# Side-chain changes in a minibinder for an HNH nuclease domain-containing protein

The starting design was a 74-residue, four-helix minibinder that lay across an HNH nuclease domain-containing protein from Pararhodobacter oceanensis. All structures were computed, so every effect on binding described here is a prediction rather than a measurement.

Target sequence: MVLRKSIPARRGSGQRQRRHAMLTQQRLRAVLRYDPTTGQFTWARGLRAGRIAGTIHDSRGSLKVSIDGKRYPLHRLAWFWMTGLMPRWNIEHIDGVRSNNRWANLREGDRAQKRDHRTPYAEPTGRRGVVRIGDHFEALIVAEDGVLNLGRFSTAKAAESAISGRLRTVVSDSL

Starting binder sequence: MTEEEEIDEYLKKIVRKLKSKLEETGQEDKIKELARRLLKHIKKYGGDLYEIKYEIVKFMKDNGLGFYFAEVMQ

The two are predicted to dock like this:
Amino acid sequence: MVLRKSIPARRGSGQRQRRHAMLTQQRLRAVLRYDPTTGQFTWARGLRAGRIAGTIHDSRGSLKVSIDGKRYPLHRLAWFWMTGLMPRWNIEHIDGVRSNNRWANLREGDRAQKRDHRTPYAEPTGRRGVVRIGDHFEALIVAEDGVLNLGRFSTAKAAESAISGRLRTVVSDSL
Amino acid sequence: MTEEEEIDEYLKKIVRKLKSKLEETGQEDKIKELARRLLKHIKKYGGDLYEIKYEIVKFMKDNGLGFYFAEVMQ
Repeated sequence: MVLRKSIPARRGSGQRQRRHAMLTQQRLRAVLRYDPTTGQFTWARGLRAGRIAGTIHDSRGSLKVSIDGKRYPLHRLAWFWMTGLMPRWNIEHIDGVRSNNRWANLREGDRAQKRDHRTPYAEPTGRRGVVRIGDHFEALIVAEDGVLNLGRFSTAKAAESAISGRLRTVVSDSL
Repeated sequence: MTEEEEIDEYLKKIVRKLKSKLEETGQEDKIKELARRLLKHIKKYGGDLYEIKYEIVKFMKDNGLGFYFAEVMQ
């Protein structure tokens, strides 16, 4: 099983990319500018270039914008703009003012309130990245573009140790 | 380069850039804390690189490095 549904290959074949592909940070930065010190978004190109982006979605003052036919809350786009990670959980305004999208005013909300949960490693075995297959366990490292299978193990503990050991070695070698 | 090498090198690049930024900003004393947080996080969430990258983001925000995400994470 892969992290995301396979989208037909489009590179090198002359086929156009699907318009429903996930918004990338690169695409976001191509269409909008975000000023983390003021919280303001402006259009980066086109006839609207330089104009303030975002409209109030509800009476509470939350701001949203449309990109490629989808509407996005600006505070989530601010997080994505800054970090390159689309949040799997709510992003909260520290001061409670929903239009104040300054970077210093944004924080992770309660992780139990994730809005867009798509984690295939959620624990059927109670261990992250360990999947029971019949009478054995497989150890997976899950990345944005795919899944790396580290092999088969007779116990869940052995599979988890393989995952943790691999990643700990990488981190330790870097520091 | 194999898929395994690509994942290792990708994560190494991020961690090395963060270490370098800590050194440049006079926060060398935070390198041990970074190691501790990442290793603890790997034990808890080990099979999901998104969660490791998220811990890096949180560490950076906690330590005043929030304007360097593009430099470190790309």

The binder's first two helices lay along the target's C-terminal helix, around Leu167, Val170 and Val171. Binder Gly47 and Leu49 made backbone hydrogen bonds to target Val142. The third helix met target Trp79, Leu85 and Arg88, and the fourth reached target Met82, Thr83 and Trp103.

Each variant was built on and compared with the working design, the best one up to that point. Substitutions always refer to the binder.

## 1. Positions 8, 38, 44 and 51

Isoleucine in place of Asp8, methionine in place of Leu38, arginine in place of Lys44 and aspartate in place of Glu51 were together expected to hurt binding badly. The variant could not be placed reliably on the target. Asp8 had formed a salt bridge with target Arg166, which isoleucine cannot do, and the shorter acid at position 51 may have fallen short of target Arg88 and Arg111.

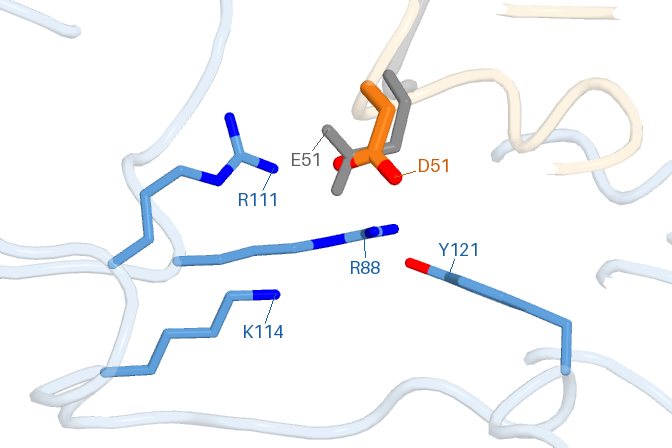
Aspartate in place of Glu51, overlaid on the earlier pose near target Arg88 and Arg111, with the old side chain gray, the new one orange and target residues blue. Throughout, dashed lines are the polar contacts of just the one model drawn; the text goes by what most predictions agree on, which may be fewer bonds.

## 2. Position 70

Glutamate in place of Ala70 was expected to make little difference. Alanine had only grazed the target, whereas glutamate formed a salt bridge with target Arg29. Such pairs can gain little once the cost of shedding water is paid. The starting design stayed.

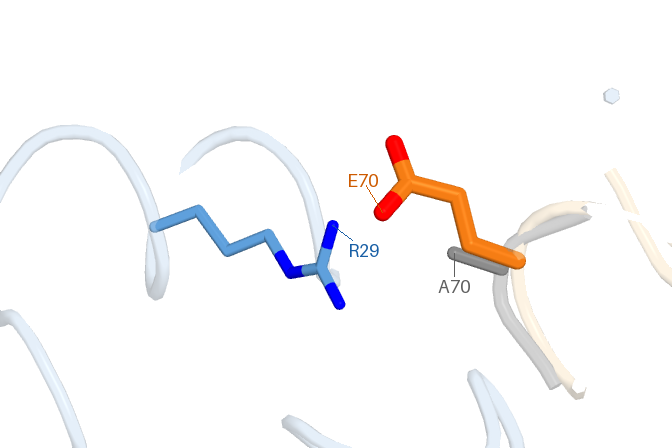
Glutamate in place of Ala70, with target Arg29.

## 3. Positions 8, 38, 45 and 46

This variant had glutamate in place of Asp8, isoleucine in place of Leu38, aspartate in place of Tyr45 and alanine in place of Gly46, and was expected to hurt greatly. No new residue held a consistent contact. Position 8 lost its salt bridge to target Arg166 despite keeping its charge, and position 38 left target Val171. Shape may have mattered, though no substitution was isolated.

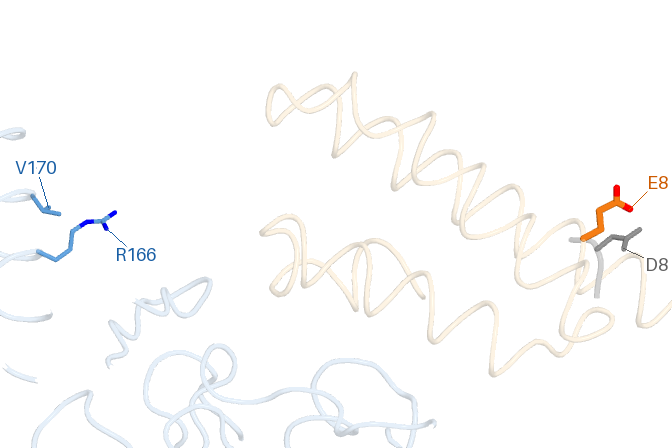
Glutamate in place of Asp8, with target Arg166 and Val170.

## 4. Position 52

Glutamine in place of Ile52 was expected to hurt severely on its own. Isoleucine had rested against target Leu167. Glutamine found no lasting partner, the binder shifted, and its Glu4 lost target Leu148 and Arg166. A polar amide probably suited this hydrophobic spot poorly.

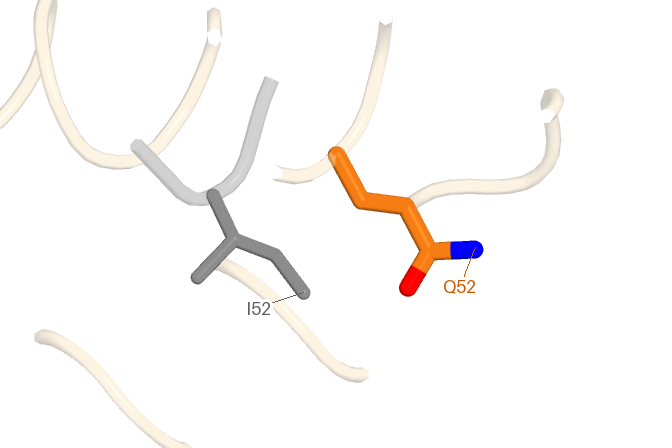
Glutamine in place of Ile52, with the old binder overlaid on the new pose.

## 5. Positions 19, 50, 51 and 66

Tryptophan in place of Lys19, glutamine in place of Tyr50, tryptophan in place of Glu51 and tyrosine in place of Gly66 were expected to hurt heavily as a set. No dependable pose emerged. Tyr50 had lain against target Leu85, Arg88 and Trp89 while hydrogen-bonding to the target backbone. Losing that ring along with the Glu51 salt bridges plausibly undid this patch.

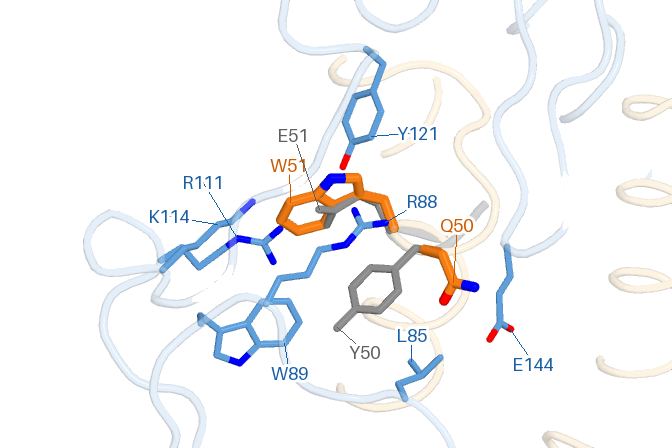
Glutamine in place of Tyr50 and tryptophan in place of Glu51, overlaid on the earlier pose near target Leu85, Arg88, Trp89 and Arg111.

## 6. Positions 38, 46, 69 and 70

With methionine in place of Leu38, phenylalanine in place of Gly46, aspartate in place of Phe69 and leucine in place of Ala70, the changes were expected to hurt considerably. The binder's placement became uncertain. Phenylalanine may have crowded target Ile163 and Leu167, which glycine had only brushed, and aspartate put a charge where Phe69 had met target Met82, Thr83 and Trp103.

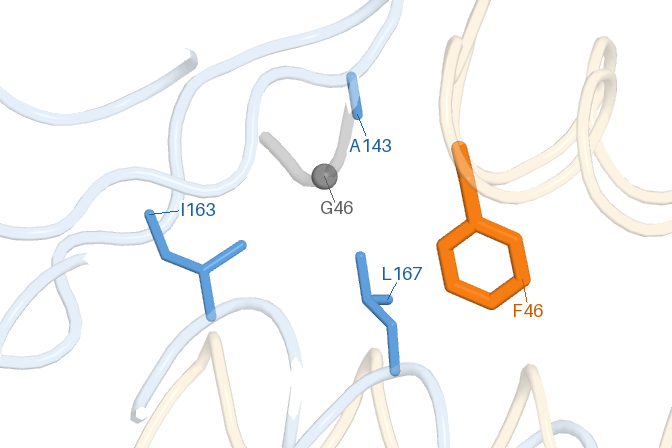
Phenylalanine in place of Gly46, overlaid on the earlier pose near target Ala143, Ile163 and Leu167.

## 7. Positions 12, 45 and 67

Aspartate in place of Lys12, lysine in place of Tyr45 and tyrosine in place of Phe67 were expected to hurt a great deal. The binder adopted a different pose. Tyr67 kept the contact with target Pro36, but position 12 lost target Val170 and Lys45 had no stable partner. Repulsion between Asp12 and target Asp173 may have contributed.

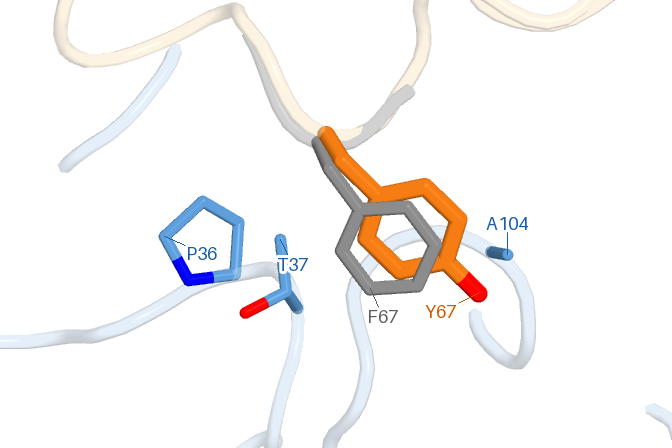
Tyrosine in place of Phe67 near target Pro36 and Thr37, with the old binder overlaid on the new pose.

## 8. Positions 57, 70 and 73

Asparagine in place of Val57, glutamine in place of Ala70 and serine in place of Met73 were expected to hurt sharply, and the modeled pose was unreliable. Val57 had sat against target Trp79 and Thr83, with Met73 lightly touching the latter. Making all three positions polar probably removed useful nonpolar surface.

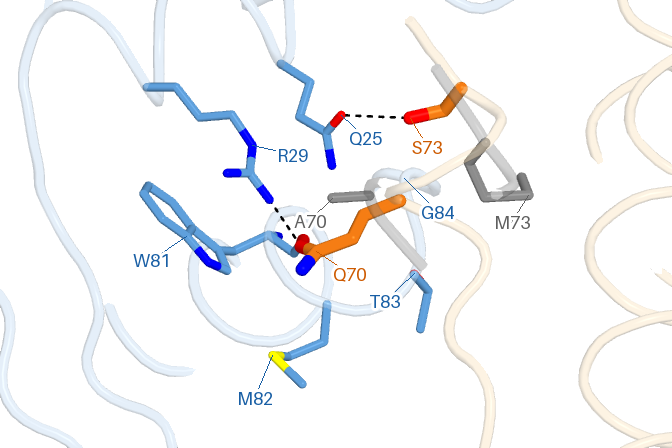
Glutamine in place of Ala70 and serine in place of Met73, with target Arg29, Met82 and Thr83.

## 9. Positions 11, 42 and 47

Phenylalanine in place of Leu11, glutamate in place of Ile42 and serine in place of Gly47 were jointly expected to hurt badly. The binder moved, and all three positions lost their contacts. Leu11 had covered target Val170, Ile42 had nestled among target Ser164, Leu167, Arg168 and Val171, and Gly47 had bonded to the backbone of target Val142. Both a charge in that largely nonpolar patch and a side chain on the loop glycine were plausible causes.

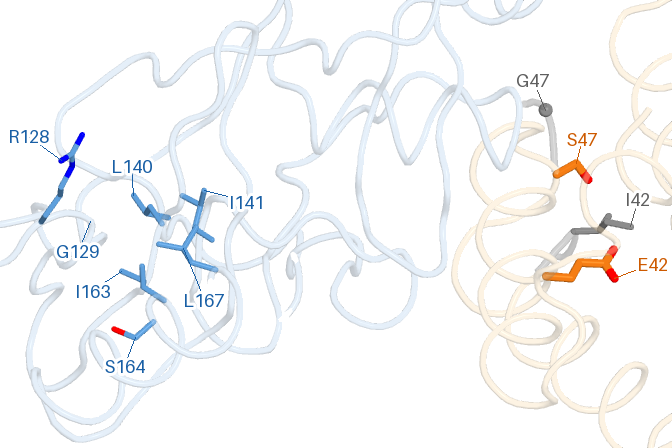
Glutamate in place of Ile42 and serine in place of Gly47, with target Arg128, Ile141, Ser164 and Leu167.

## 10. Position 16

Glutamine in place of Arg16 was expected neither to help nor to hurt appreciably. Both side chains lay against target Ser174, suggesting that the charge was dispensable. The starting design remained the working design.

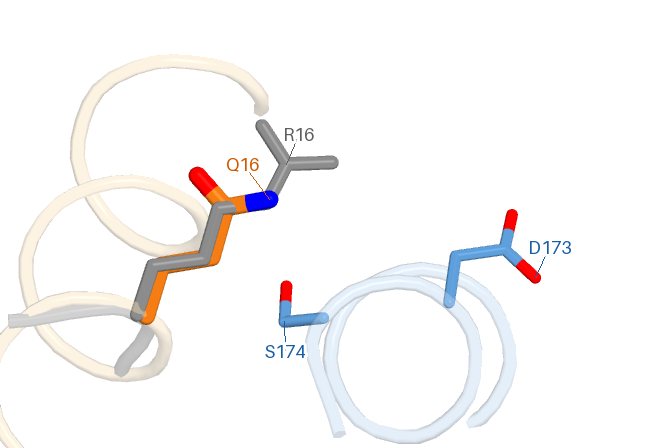
Glutamine in place of Arg16, with target Asp173 and Ser174.

## 11. Positions 7, 58 and 70

Proline in place of Ile7, arginine in place of Lys58 and glutamate in place of Ala70 were expected to help, and this variant became the working design. Ile7 had touched target Leu148, while proline, which fits well at the start of a helix, also reached target Ala143 and Val147. Unlike the lysine, Arg58 formed a salt bridge with target Glu108, though it also approached the like-charged target Arg111. Glu70 again paired with target Arg29, and binder Glu4 lost its hold. Since Glu70 alone had been neutral, the gain probably involved position 7, position 58 or both.

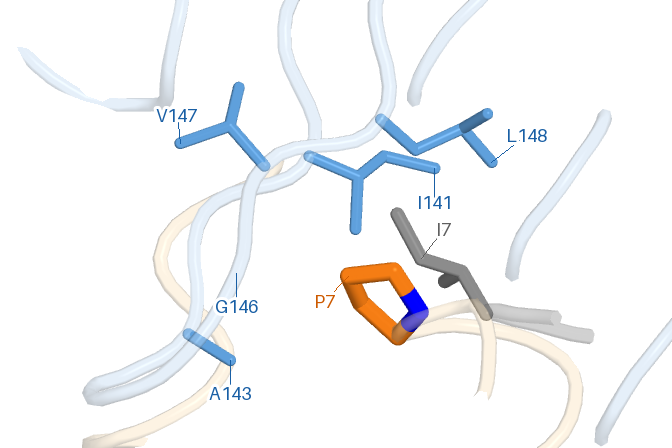
Proline in place of Ile7, with target Ala143, Val147 and Leu148.

## 12. Positions 52, 61 and 69

Methionine in place of Ile52, histidine in place of Lys61 and glutamine in place of Phe69 were expected to hurt substantially. Met52 lost even the light touch on target Leu167, and His61 lacked the lysine's hydrogen bond to the backbone of target Leu106. Gln69 bonded to the backbone of target Met82 but left target Thr83 and Trp103. The binder shifted, and its Glu51 parted from target Arg88. The new hydrogen bond apparently could not offset these losses.

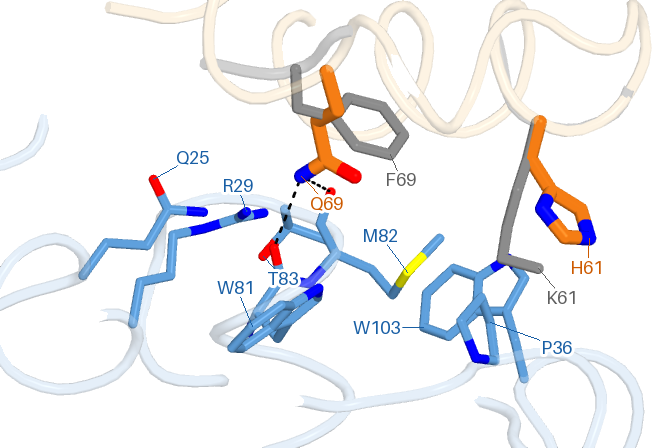
Glutamine in place of Phe69 and histidine in place of Lys61 near target Met82, Thr83 and Trp103, with the old binder overlaid on the new pose.

## 13. Position 69

Valine in place of Phe69 was expected to help and was carried forward. It kept the contacts with target Met82, Thr83 and Trp103. Binder Glu70 gained a hydrogen bond to target Trp81 and binder Asp48 a salt bridge with target Arg128, while binder Phe67 lost its contacts. A smaller side chain that was still hydrophobic may have let the fourth helix settle better.

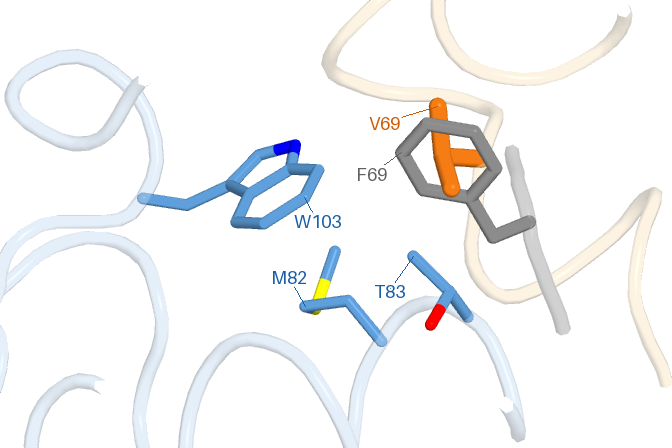
Valine in place of Phe69, with target Met82, Thr83 and Trp103.

## 14. Position 15

Leucine in place of Val15 was expected to leave binding about the same and was not kept. It stayed against target Ser174 and traded target Leu175 for Val171, apparently an even exchange of nonpolar contact.

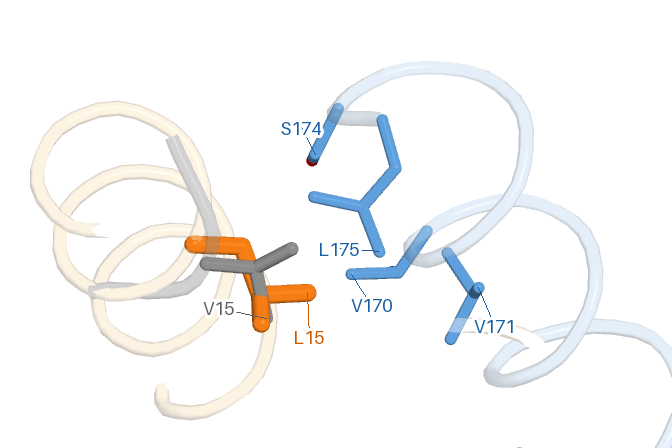
Leucine in place of Val15, with target Val171, Ser174 and Leu175.

## 15. Positions 12, 35, 39 and 54

Arginine in place of Lys12, lysine in place of Ala35, phenylalanine in place of Leu39 and leucine in place of Tyr54 were expected to help, and all four entered the working design. Where lysine had made only glancing contact, Arg12 lay on target Val170 and formed a salt bridge with target Asp173. Lys35 reached target Leu175 more fully than alanine, and Phe39 kept target Arg168 and Val171. Leu54 retained target Leu85 and Glu108 but gave up hydrogen bonds to target Trp79 and Trp89. A better grip on the target's C-terminal helix may explain the gain, but no substitution could be credited alone.

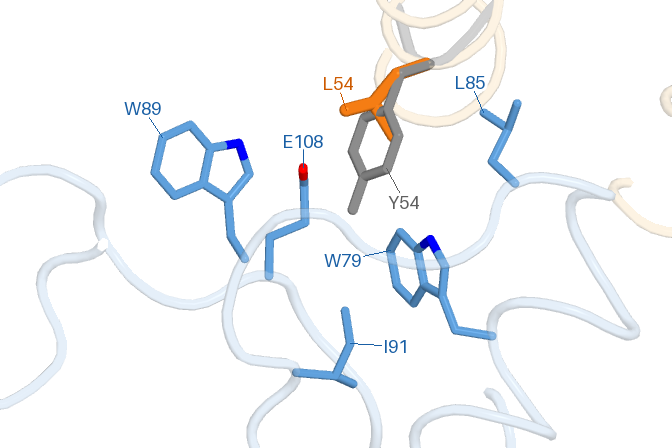
Leucine in place of Tyr54, with target Trp79, Leu85, Trp89 and Glu108.

## 16. Position 15

With isoleucine in place of Val15, no real change in binding was expected. It added target Val171 to the contacts with target Ser174 and Leu175, yet the position seemed indifferent among these aliphatic side chains. Valine stayed.

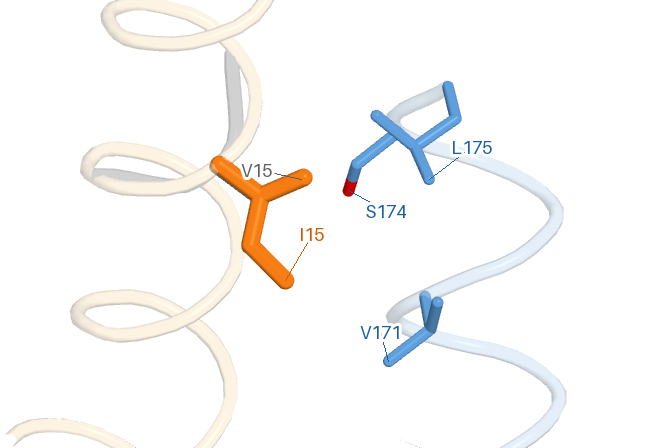
Isoleucine in place of Val15, with target Val171, Ser174 and Leu175.

## 17. Positions 35, 45 and 54

Tyrosine in place of Lys35, tryptophan in place of Tyr45 and tyrosine in place of Leu54 were expected to hurt greatly. Tyr35 added target Val171, Trp45 stayed on target Arg128, and Tyr54 regained target Trp79 and Trp89, although binder Ile31 lost target Leu175. These contacts did not explain so large a predicted loss.

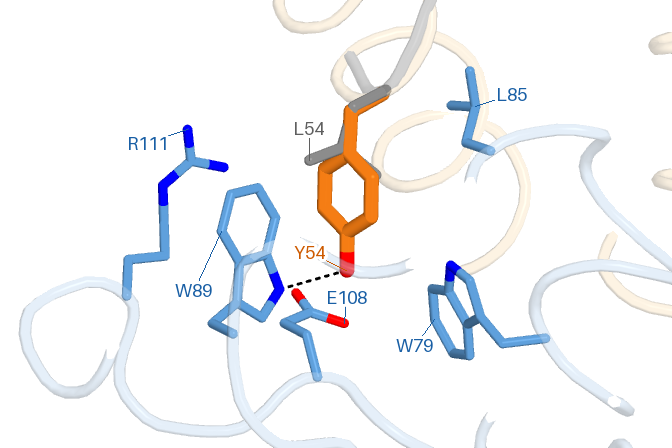
Tyrosine in place of Leu54, with target Trp79, Leu85, Trp89 and Glu108.

## 18. Position 6

Lysine in place of Glu6 was expected to have essentially no effect and was not adopted. Glutamate had touched target Val2, while lysine only skimmed target Leu148. Tolerance of a reversed charge suggested that this position contributed little.

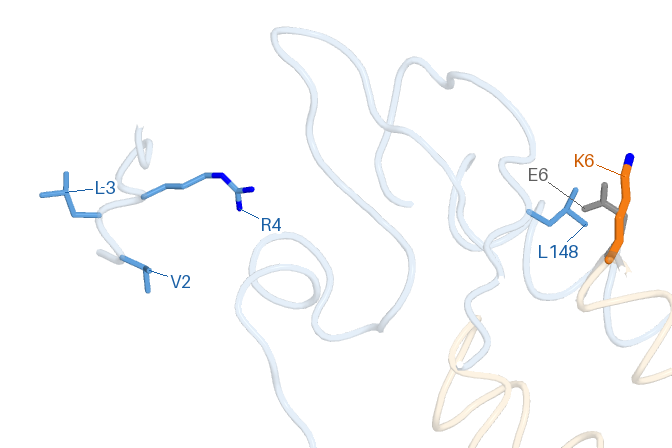
Lysine in place of Glu6, with target Val2, Arg4 and Leu148.

## What the predictions favor

The best design was variant 15, which was expected to bind far better than the start and had a confidently modeled interface. Its substitutions were Pro7, Arg12, Lys35, Phe39, Leu54, Arg58, Val69 and Glu70.

Final binder sequence: MTEEEEPDEYLRKIVRKLKSKLEETGQEDKIKELKRRLFKHIKKYGGDLYEIKLEIVRFMKDNGLGFYVEEVMQ

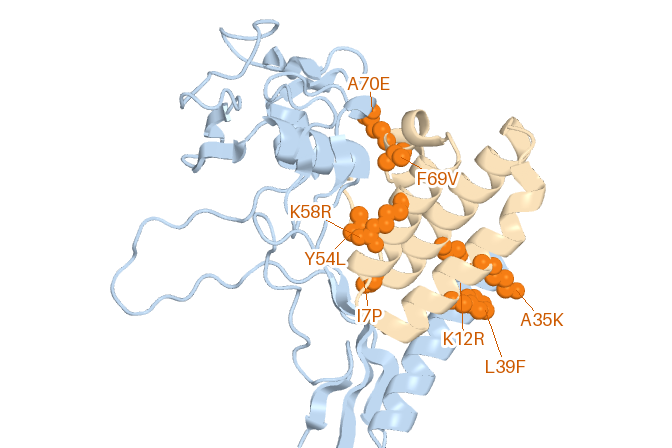
The final complex, with the target pale blue, the binder pale orange and side chains that differ from the start as orange spheres.

The predictions favored hydrophobic side chains at binder positions 11, 15, 38, 39, 42 and 52 along the target's C-terminal helix, with Pro7 against the strand holding target Leu148. Binder Gly47 and Leu49 supplied backbone pairing with target Val142. Binder Tyr50, Leu54 and Val57 covered the surface around target Leu85 and Thr83, and a small hydrophobic residue at position 69 suited target Met82 and Trp103.

Around these patches, the favored design matched the target's charges: binder Asp8 with target Arg166, binder Asp48 and Glu51 with target Arg88, binder Arg12 with target Asp173, and binder Arg58 with target Glu108. Binder positions 6, 15, 16 and 70 tolerated the single substitutions tried.

The clearest thing to avoid was a polar residue at position 52. Polar residues at 42, 57 or 69, loss of Tyr50, and replacement of the loop glycines were also disfavored, though only in combination with other substitutions. Extra contacts alone did not reliably improve predicted binding.